The target is a polyketide cyclase from Rhizobiaceae, and the sequence used here may be a single domain of the protein. The site is centred on a largely hydrophobic helix with a charged residue near each end, flanked by loops and nearby strands. The binder is a nanobody of 125 residues, numbered sequentially along its chain and not by an antibody scheme. All structures and changes in binding described here are predictions, not measurements.

Target sequence: MSKSYVAVYTATLAASPERIWSVVRDFAALASWNPIAHESRLLADGERELVTTDGTTVRELLISSDDGARHLTYQMVTFPIPVSEQTNQIQVRPGVSADEASIRFEASFVPVNGVDSEVVMGINLSAFAAASRGLADYLGVALVRASL

Starting nanobody: QVQLVESGGGSVQAGGSLRLSCAASGTTLEDYIVGWFRQAPGKEREGVAALIPLVNATYYADSVKGRFTVSLDNAKNTVYLQMNSLKPEDTALYYCAASLPNFFTLLRDKGYRYWGQGTQVTVSA

Predicted starting complex, target first:
Amino acid sequence: MSKSYVAVYTATLAASPERIWSVVRDFAALASWNPIAHESRLLADGERELVTTDGTTVRELLISSDDGARHLTYQMVTFPIPVSEQTNQIQVRPGVSADEASIRFEASFVPVNGVDSEVVMGINLSAFAAASRGLADYLGVALVRASL
Amino acid sequence: QVQLVESGGGSVQAGGSLRLSCAASGTTLEDYIVGWFRQAPGKEREGVAALIPLVNATYYADSVKGRFTVSLDNAKNTVYLQMNSLKPEDTALYYCAASLPNFFTLLRDKGYRYWGQGTQVTVSA
């Protein structure tokens, strides 16, 4: 009986939802904006391969991508953190004005036996925070606010 | 370029206290996982404490739990290791280290990319 957990991080950027989505929807181009990776590329069958800044090769599978909803789901194929399963979602939504939008990162994960879920929670939330700052920097816009 | 500089090492009698500092430049430590490590002569480097600042989570080796405390001062971009009730076996060269998340980086030195130069702690009986 494996217990799963959810980590959620939401950042508001001074950019339109269209600008944000245009960047994050490109599954192959992760390394252009997300500082956890220095290389990324598309593989066959909806997978991407990325090389993290410490040199670890990671593979992730795109499960779904919906341009109308500005939502995508992907899952870990290889596990660079101590989970036996992890599925992630990205949701972009309009903000209070045309020049503001939110990006919501979610990880649903199962820690490997003996690993404290709060450790995996902290790793995921920190990675999403870094991704949000990287995205804002890439777009040349302010990170207006963020919440856990 | 991320740079880490430790300070605060020195000599102290057993039972004493020291506070180590690790000042960072070139990045904001709040986004990182930060660890303290130590290496005694002839021994492998071992993890002592780790901090995930974003969620204020801390982790300690069993040998220092209850005696050592790690914390972050965001305004100074500096991590501290408060060491109380020091013992001769705490004598070692102490390093701070930092890595972006997405690693098994807590008390495992192999996951850390950035390292300070180290500061010596000597505890006499």

In the starting model, D31 of the binder's CDR1 forms a salt bridge with target R133. From CDR2, I52, L54, V55 and Y59 lie along the target helix at V119, G122 and L125. In CDR3, L100 meets target P35, P101 meets S126 and A127, and F103 meets T52. This design is the current lead at the outset.

## Aspartate at position 104

F to D at position 104 likely disfavors complex formation. In CDR3, F104 only grazes target P80, and the mutant cannot be placed on the target with confidence. A charge is probably unwelcome beside this nonpolar loop.

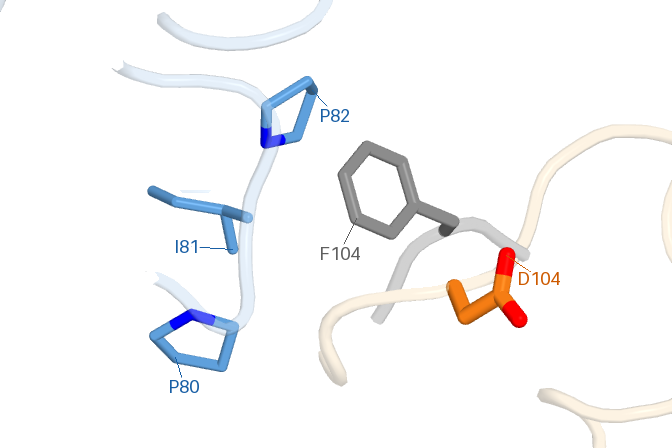
F to D at position 104 near target P80, I81 and P82, with the old side chain gray, the new one orange and target residues blue. The close-ups each come from a single predicted structure, whose polar contacts are dashed; the text goes by what most predictions agree on, which may be fewer bonds.

## Tyrosine at position 54

With L to Y at position 54, the predicted affinity for the target falls sharply. L54 of CDR2 rests against target L125, whereas the mutant has no reliable binding pose. A rigid aromatic ring may not fit where leucine does.

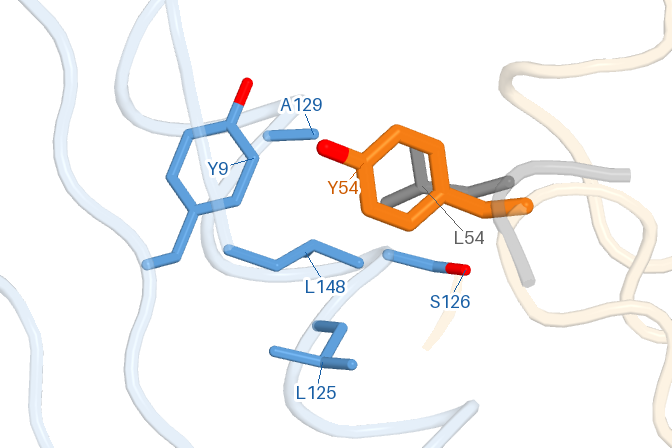
L to Y at position 54, with target Y9, L125, S126, A129 and L148.

## Valine at position 113

With R to V at position 113, modelled binding stays about where it was. R113 of CDR3 brushes target T53, and valine sits more closely against it. Binder I52 also gains contact with target V119, and binder K110 with target D54. These additions bring no clear advantage, and the mutation is not kept.

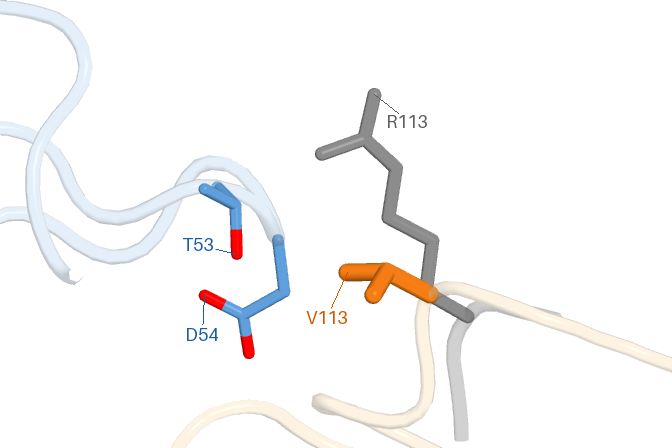
R to V at position 113, with target T53 and D54.

## Arginine at position 102

According to the structural model, N to R at position 102 greatly decreases binding. N102 of CDR3 lies in light contact with target I36, I81 and I123, and the mutant's placement is uncertain. A long, charged side chain is probably hard to accommodate among these isoleucines.

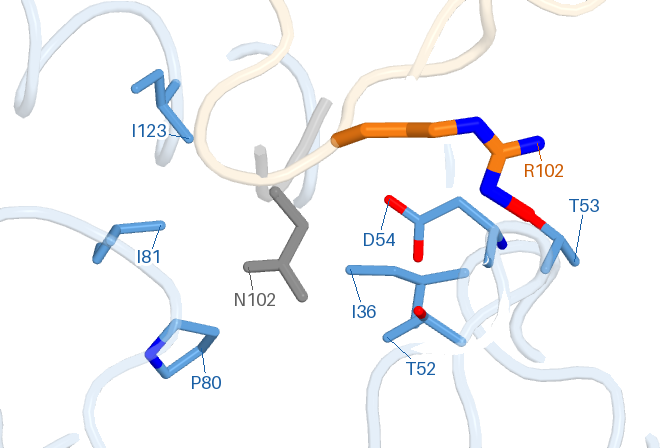
N to R at position 102, with target I36, T52, T53, D54, P80, I81 and I123.

## Alanine at position 54

I'd call L to A at position 54 a loser for predicted binding. Without the leucine that meets target L125, no convincing complex emerges. Since tyrosine also fares badly, the position seems to need a nonpolar side chain of intermediate size.

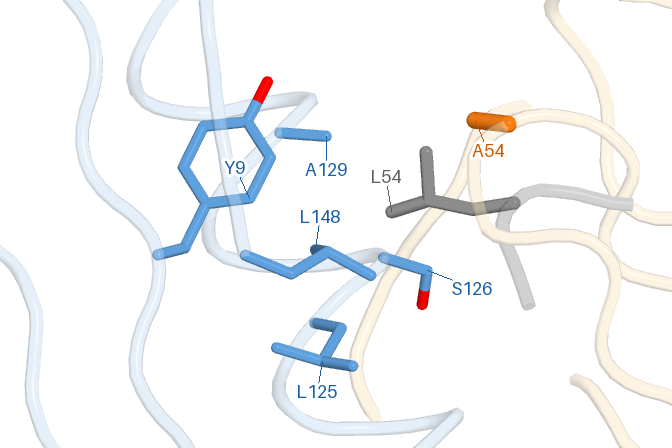
L to A at position 54, with target Y9, L125, S126, A129 and L148.

## Isoleucine at position 104

F to I at position 104 likely disfavors complex formation. The faint contact of F104 with target P80 gives way to no consistent contact at all. Taken with the aspartate mutant, this suggests that hydrophobicity is not enough, and that the reach or flat face of a ring matters.

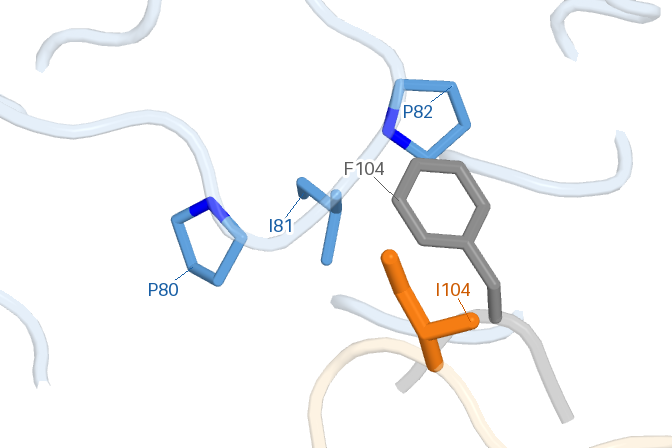
F to I at position 104, with target P80, I81 and P82.

## Alanine at position 100

With L to A at position 100, the computed affinity falls. L100 of CDR3 leans on target P35, and the shortened mutant finds no dependable pose. A methyl group is presumably too small to cover this part of the loop.

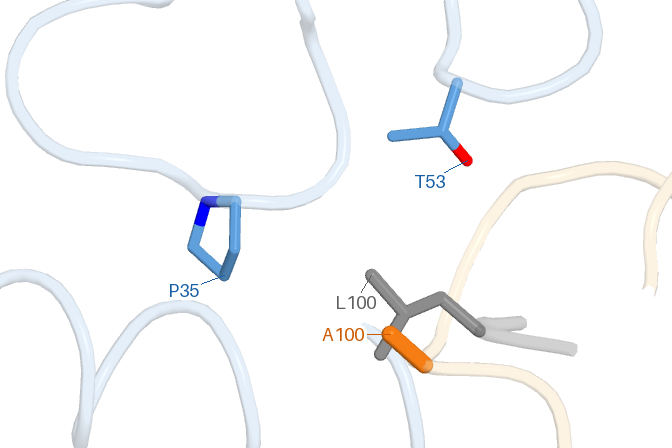
L to A at position 100, with target P35 and T53.

## Valine at position 52

What happens to predicted binding with I to V at position 52 is that it goes down. I52 of CDR2 lies over target G122, and the mutant docks only uncertainly. Glycine leaves a hollow on the helix surface, which valine, one carbon smaller than isoleucine, may fail to fill.

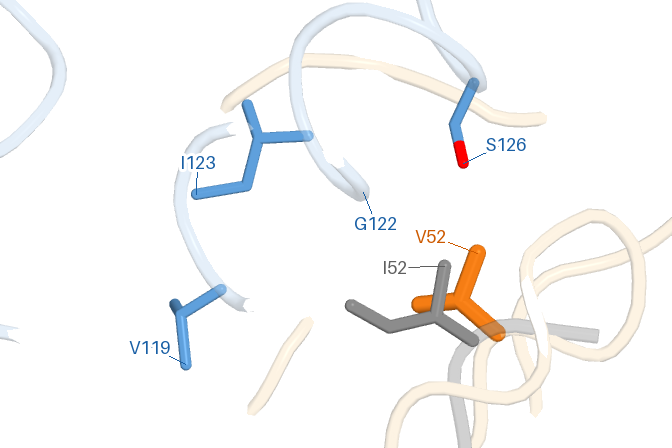
I to V at position 52, with target V119, G122, I123 and S126.

## Positions 28, 57 and 104

This mutant combines T to I at position 28, A to L at position 57 and F to Y at position 104. According to the structural model, the set greatly increases binding.

Neither T28 in CDR1 nor A57 in CDR2 makes a persistent contact, but I28 now lies against target R133 and L57 against target E118. Both charged residues have aliphatic stems that a nonpolar partner can cover. Y104 keeps an aromatic ring and settles onto target P82 and V119, where F104 only skims P80. Elsewhere, binder D31 gains target A130, N102 takes over from F103 in contacting target T52, and binder R113 hydrogen-bonds to the backbone of target T53.

The gain plausibly reflects a broader interface, though no single mutation can be credited. All three are carried forward in the current lead.

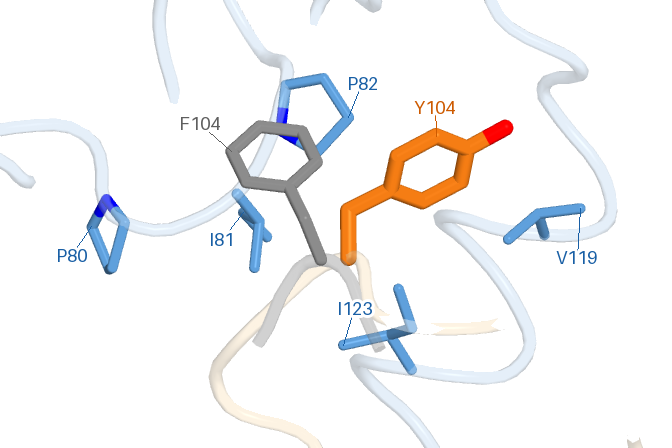
F to Y at position 104, with target P80, I81, P82, V119 and I123.

## Lysine at position 32

I'd call Y to K at position 32 a winner for predicted binding. Neither side chain at this CDR1 position touches the target consistently, and the new contact lies elsewhere, between binder L100 and target T53. The effect may be indirect, as the contacts offer little explanation. K32 joins the current lead.

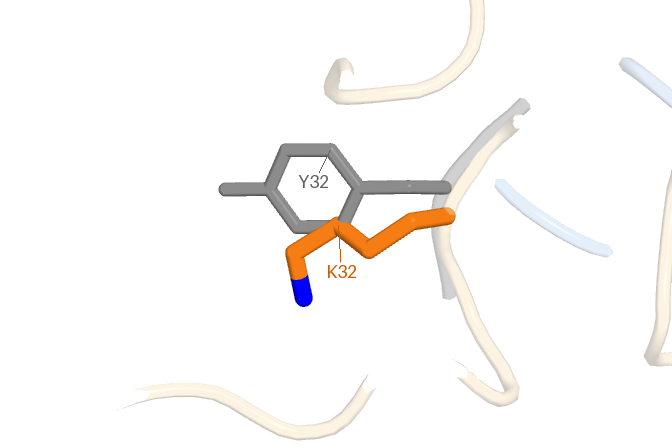
Y to K at position 32, with no target residue close enough to be drawn.

## Lysine at position 55

V to K at position 55 likely disfavors complex formation, and strongly so. V55 of CDR2 sits on target G122. Lysine retains that contact, reaches L125 and forms a salt bridge with E118. Binder L54 meanwhile trades target L148 for S126, and binder F103 gains target D54.

The contacts alone do not explain so large a loss. Possibly the salt bridge fails to repay the cost of removing water from the lysine and shifting the neighbouring leucine.

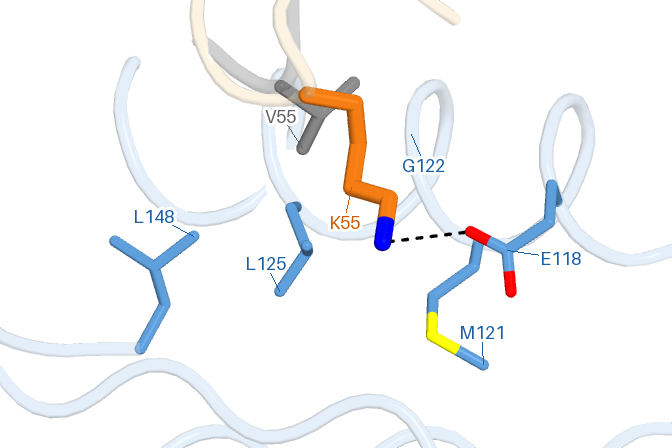
V to K at position 55, with target E118, M121, G122, L125 and L148.

## Positions 57, 100 and 102

With L to A at position 57, L to P at position 100 and N to D at position 102, the predicted affinity falls steeply. A57 loses the leucine's contact with target E118, and P100 loses that with target T53. N102 brushes target D54 and P80, while D102 brushes I36 and T53 instead. In CDR1, I28 parts from target R133, and D31 from A129 and A130.

Lost nonpolar surface, a constrained CDR3 backbone and repulsion from target D54 could each contribute, but their effects cannot be separated.

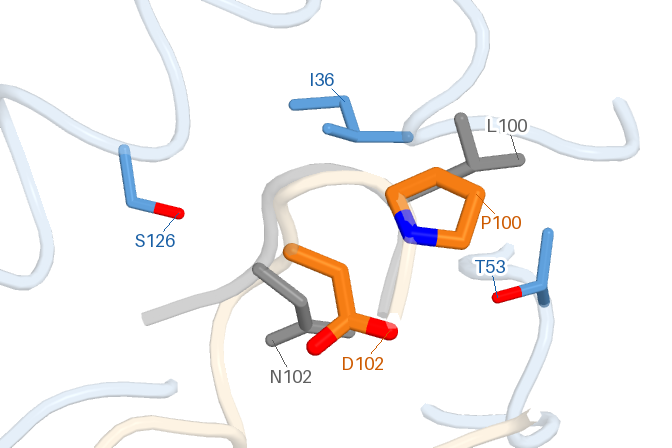
N to D at position 102 and L to P at position 100, with the old binder laid onto the new pose beside target I36, T53 and S126.

## Positions 33, 54 and 103

With I to R at position 33, L to Y at position 54 and F to L at position 103 together, modelled binding goes far down. In the current lead, I33 of CDR1 grazes target I123, L54 nestles among target Y9, L125 and L148, and F103 grazes target I81 and I123. The mutant yields no trustworthy pose. Tyrosine at 54 is damaging alone in the starting design and could account for this, leaving the other two mutations unresolved.

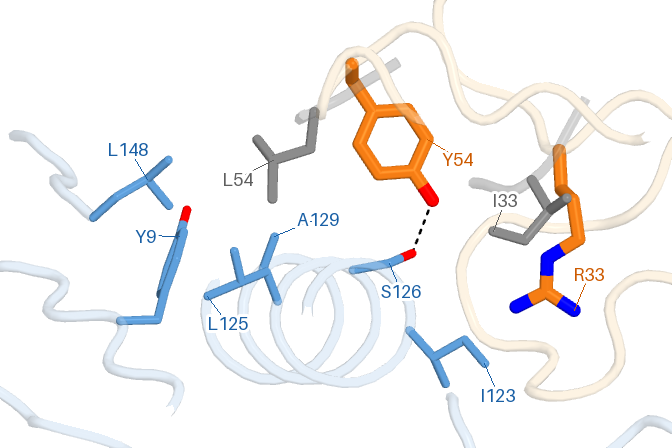
L to Y at position 54 and I to R at position 33, with target Y9, I123, L125, S126, A129 and L148.

## Phenylalanine at position 31

According to the structural model, D to F at position 31 greatly decreases binding. D31 pairs with target R133 while lying against A129 and A130, and the mutant has no well-defined placement. Phenylalanine cannot make the salt bridge, and its bulk may also crowd the helix.

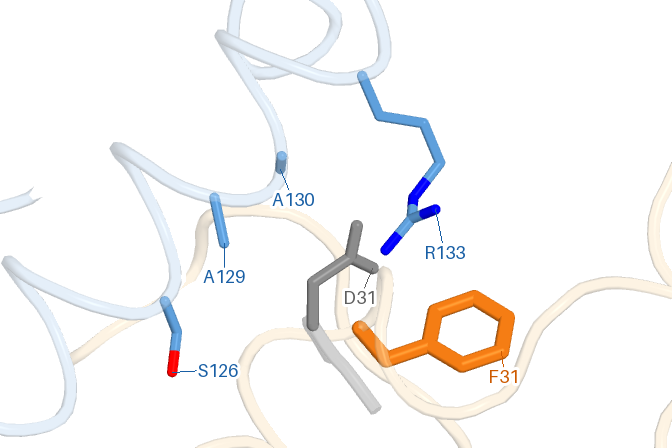
D to F at position 31, with the mutant laid onto the earlier design's pose beside target S126, A129, A130 and R133.

## Histidine at position 111

I'd call G to H at position 111 a winner for predicted binding. Both residues at this CDR3 position make only glancing contact with target D54. The difference appears at binder Y104, which gains contacts with target V115 and V120 and a hydrogen bond to the backbone of D116. Replacing a flexible glycine may steady CDR3 and seat the tyrosine better. H111 is carried into the current lead.

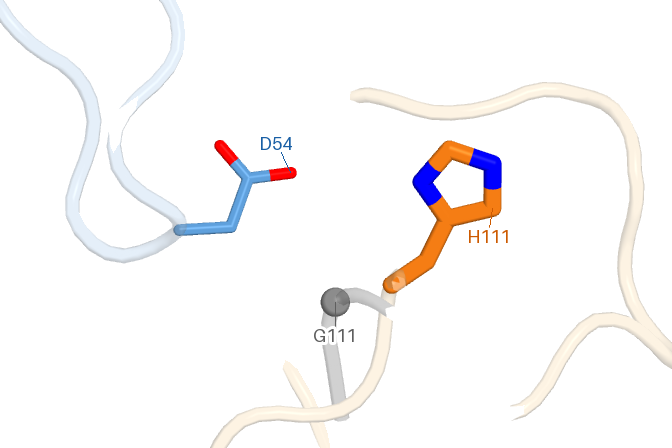
G to H at position 111, with target D54.

## Tyrosine at position 52

I to Y at position 52 likely disfavors complex formation by a wide margin. Isoleucine covers target G122, whereas the tyrosine mutant cannot be confidently positioned. Since the smaller valine is also disfavored, the space over this glycine appears closely matched to isoleucine.

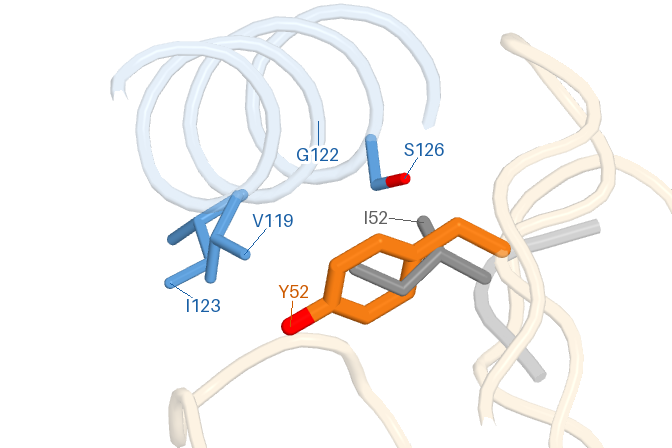
I to Y at position 52, with target V119, G122, I123 and S126.

## Lysine at position 101

With P to K at position 101, the expected affinity drops markedly. P101 of CDR3 fits against target I123, S126 and A127, and no credible pose is found with lysine. The mutation probably both loosens the loop and brings a charge to a mostly nonpolar patch.

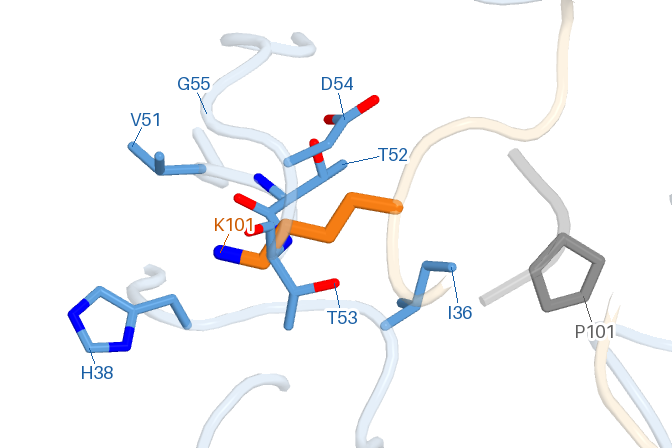
P to K at position 101, with the mutant laid onto the earlier design's pose beside target I36, H38, V51, T52, T53, D54 and G55.

## The best design and what the target favors

The best design is the mutant that adds H111 to the earlier I28, K32, L57 and Y104. Its modelled interface is confident, and it is predicted to bind far better than the starting nanobody.

Final sequence: QVQLVESGGGSVQAGGSLRLSCAASGTILEDKIVGWFRQAPGKEREGVAALIPLVNLTYYADSVKGRFTVSLDNAKNTVYLQMNSLKPEDTALYYCAASLPNFYTLLRDKHYRYWGQGTQVTVSA

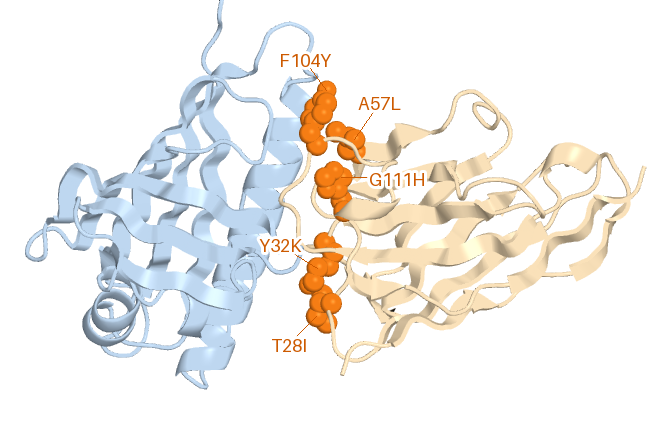
The whole final complex, with the target pale blue, the binder pale orange and side chains that differ from the start as orange spheres.

The predictions favor close-fitting nonpolar side chains along the target helix: binder I52 and V55 over G122, L54 among Y9, L125 and L148, and P101 against I123, S126 and A127. At one end, they favor an acidic residue at binder position 31, paired with target R133. Binder I28 beside R133 and L57 over E118 and V119 extend the coverage, although their benefit is seen only in combination.

Toward the target's loops, the models prefer leucine at binder position 100, against P35, I36 and T53, and a small, neutral polar residue at 102, where asparagine ends up hydrogen-bonding to T52 and D54. Position 104 suits an aromatic ring, with tyrosine lying between target P82 and the helix and bonding to the backbone of D116. Binder K32 and H111 appear to help indirectly.

The changes predicted to weaken binding, and so to be avoided, are shrinking the side chains at binder positions 52, 54 or 100, putting bulky rings at 31, 52 or 54, removing the ring at 104, and placing long, positively charged residues at 55, 101 or 102, even where a new salt bridge can form.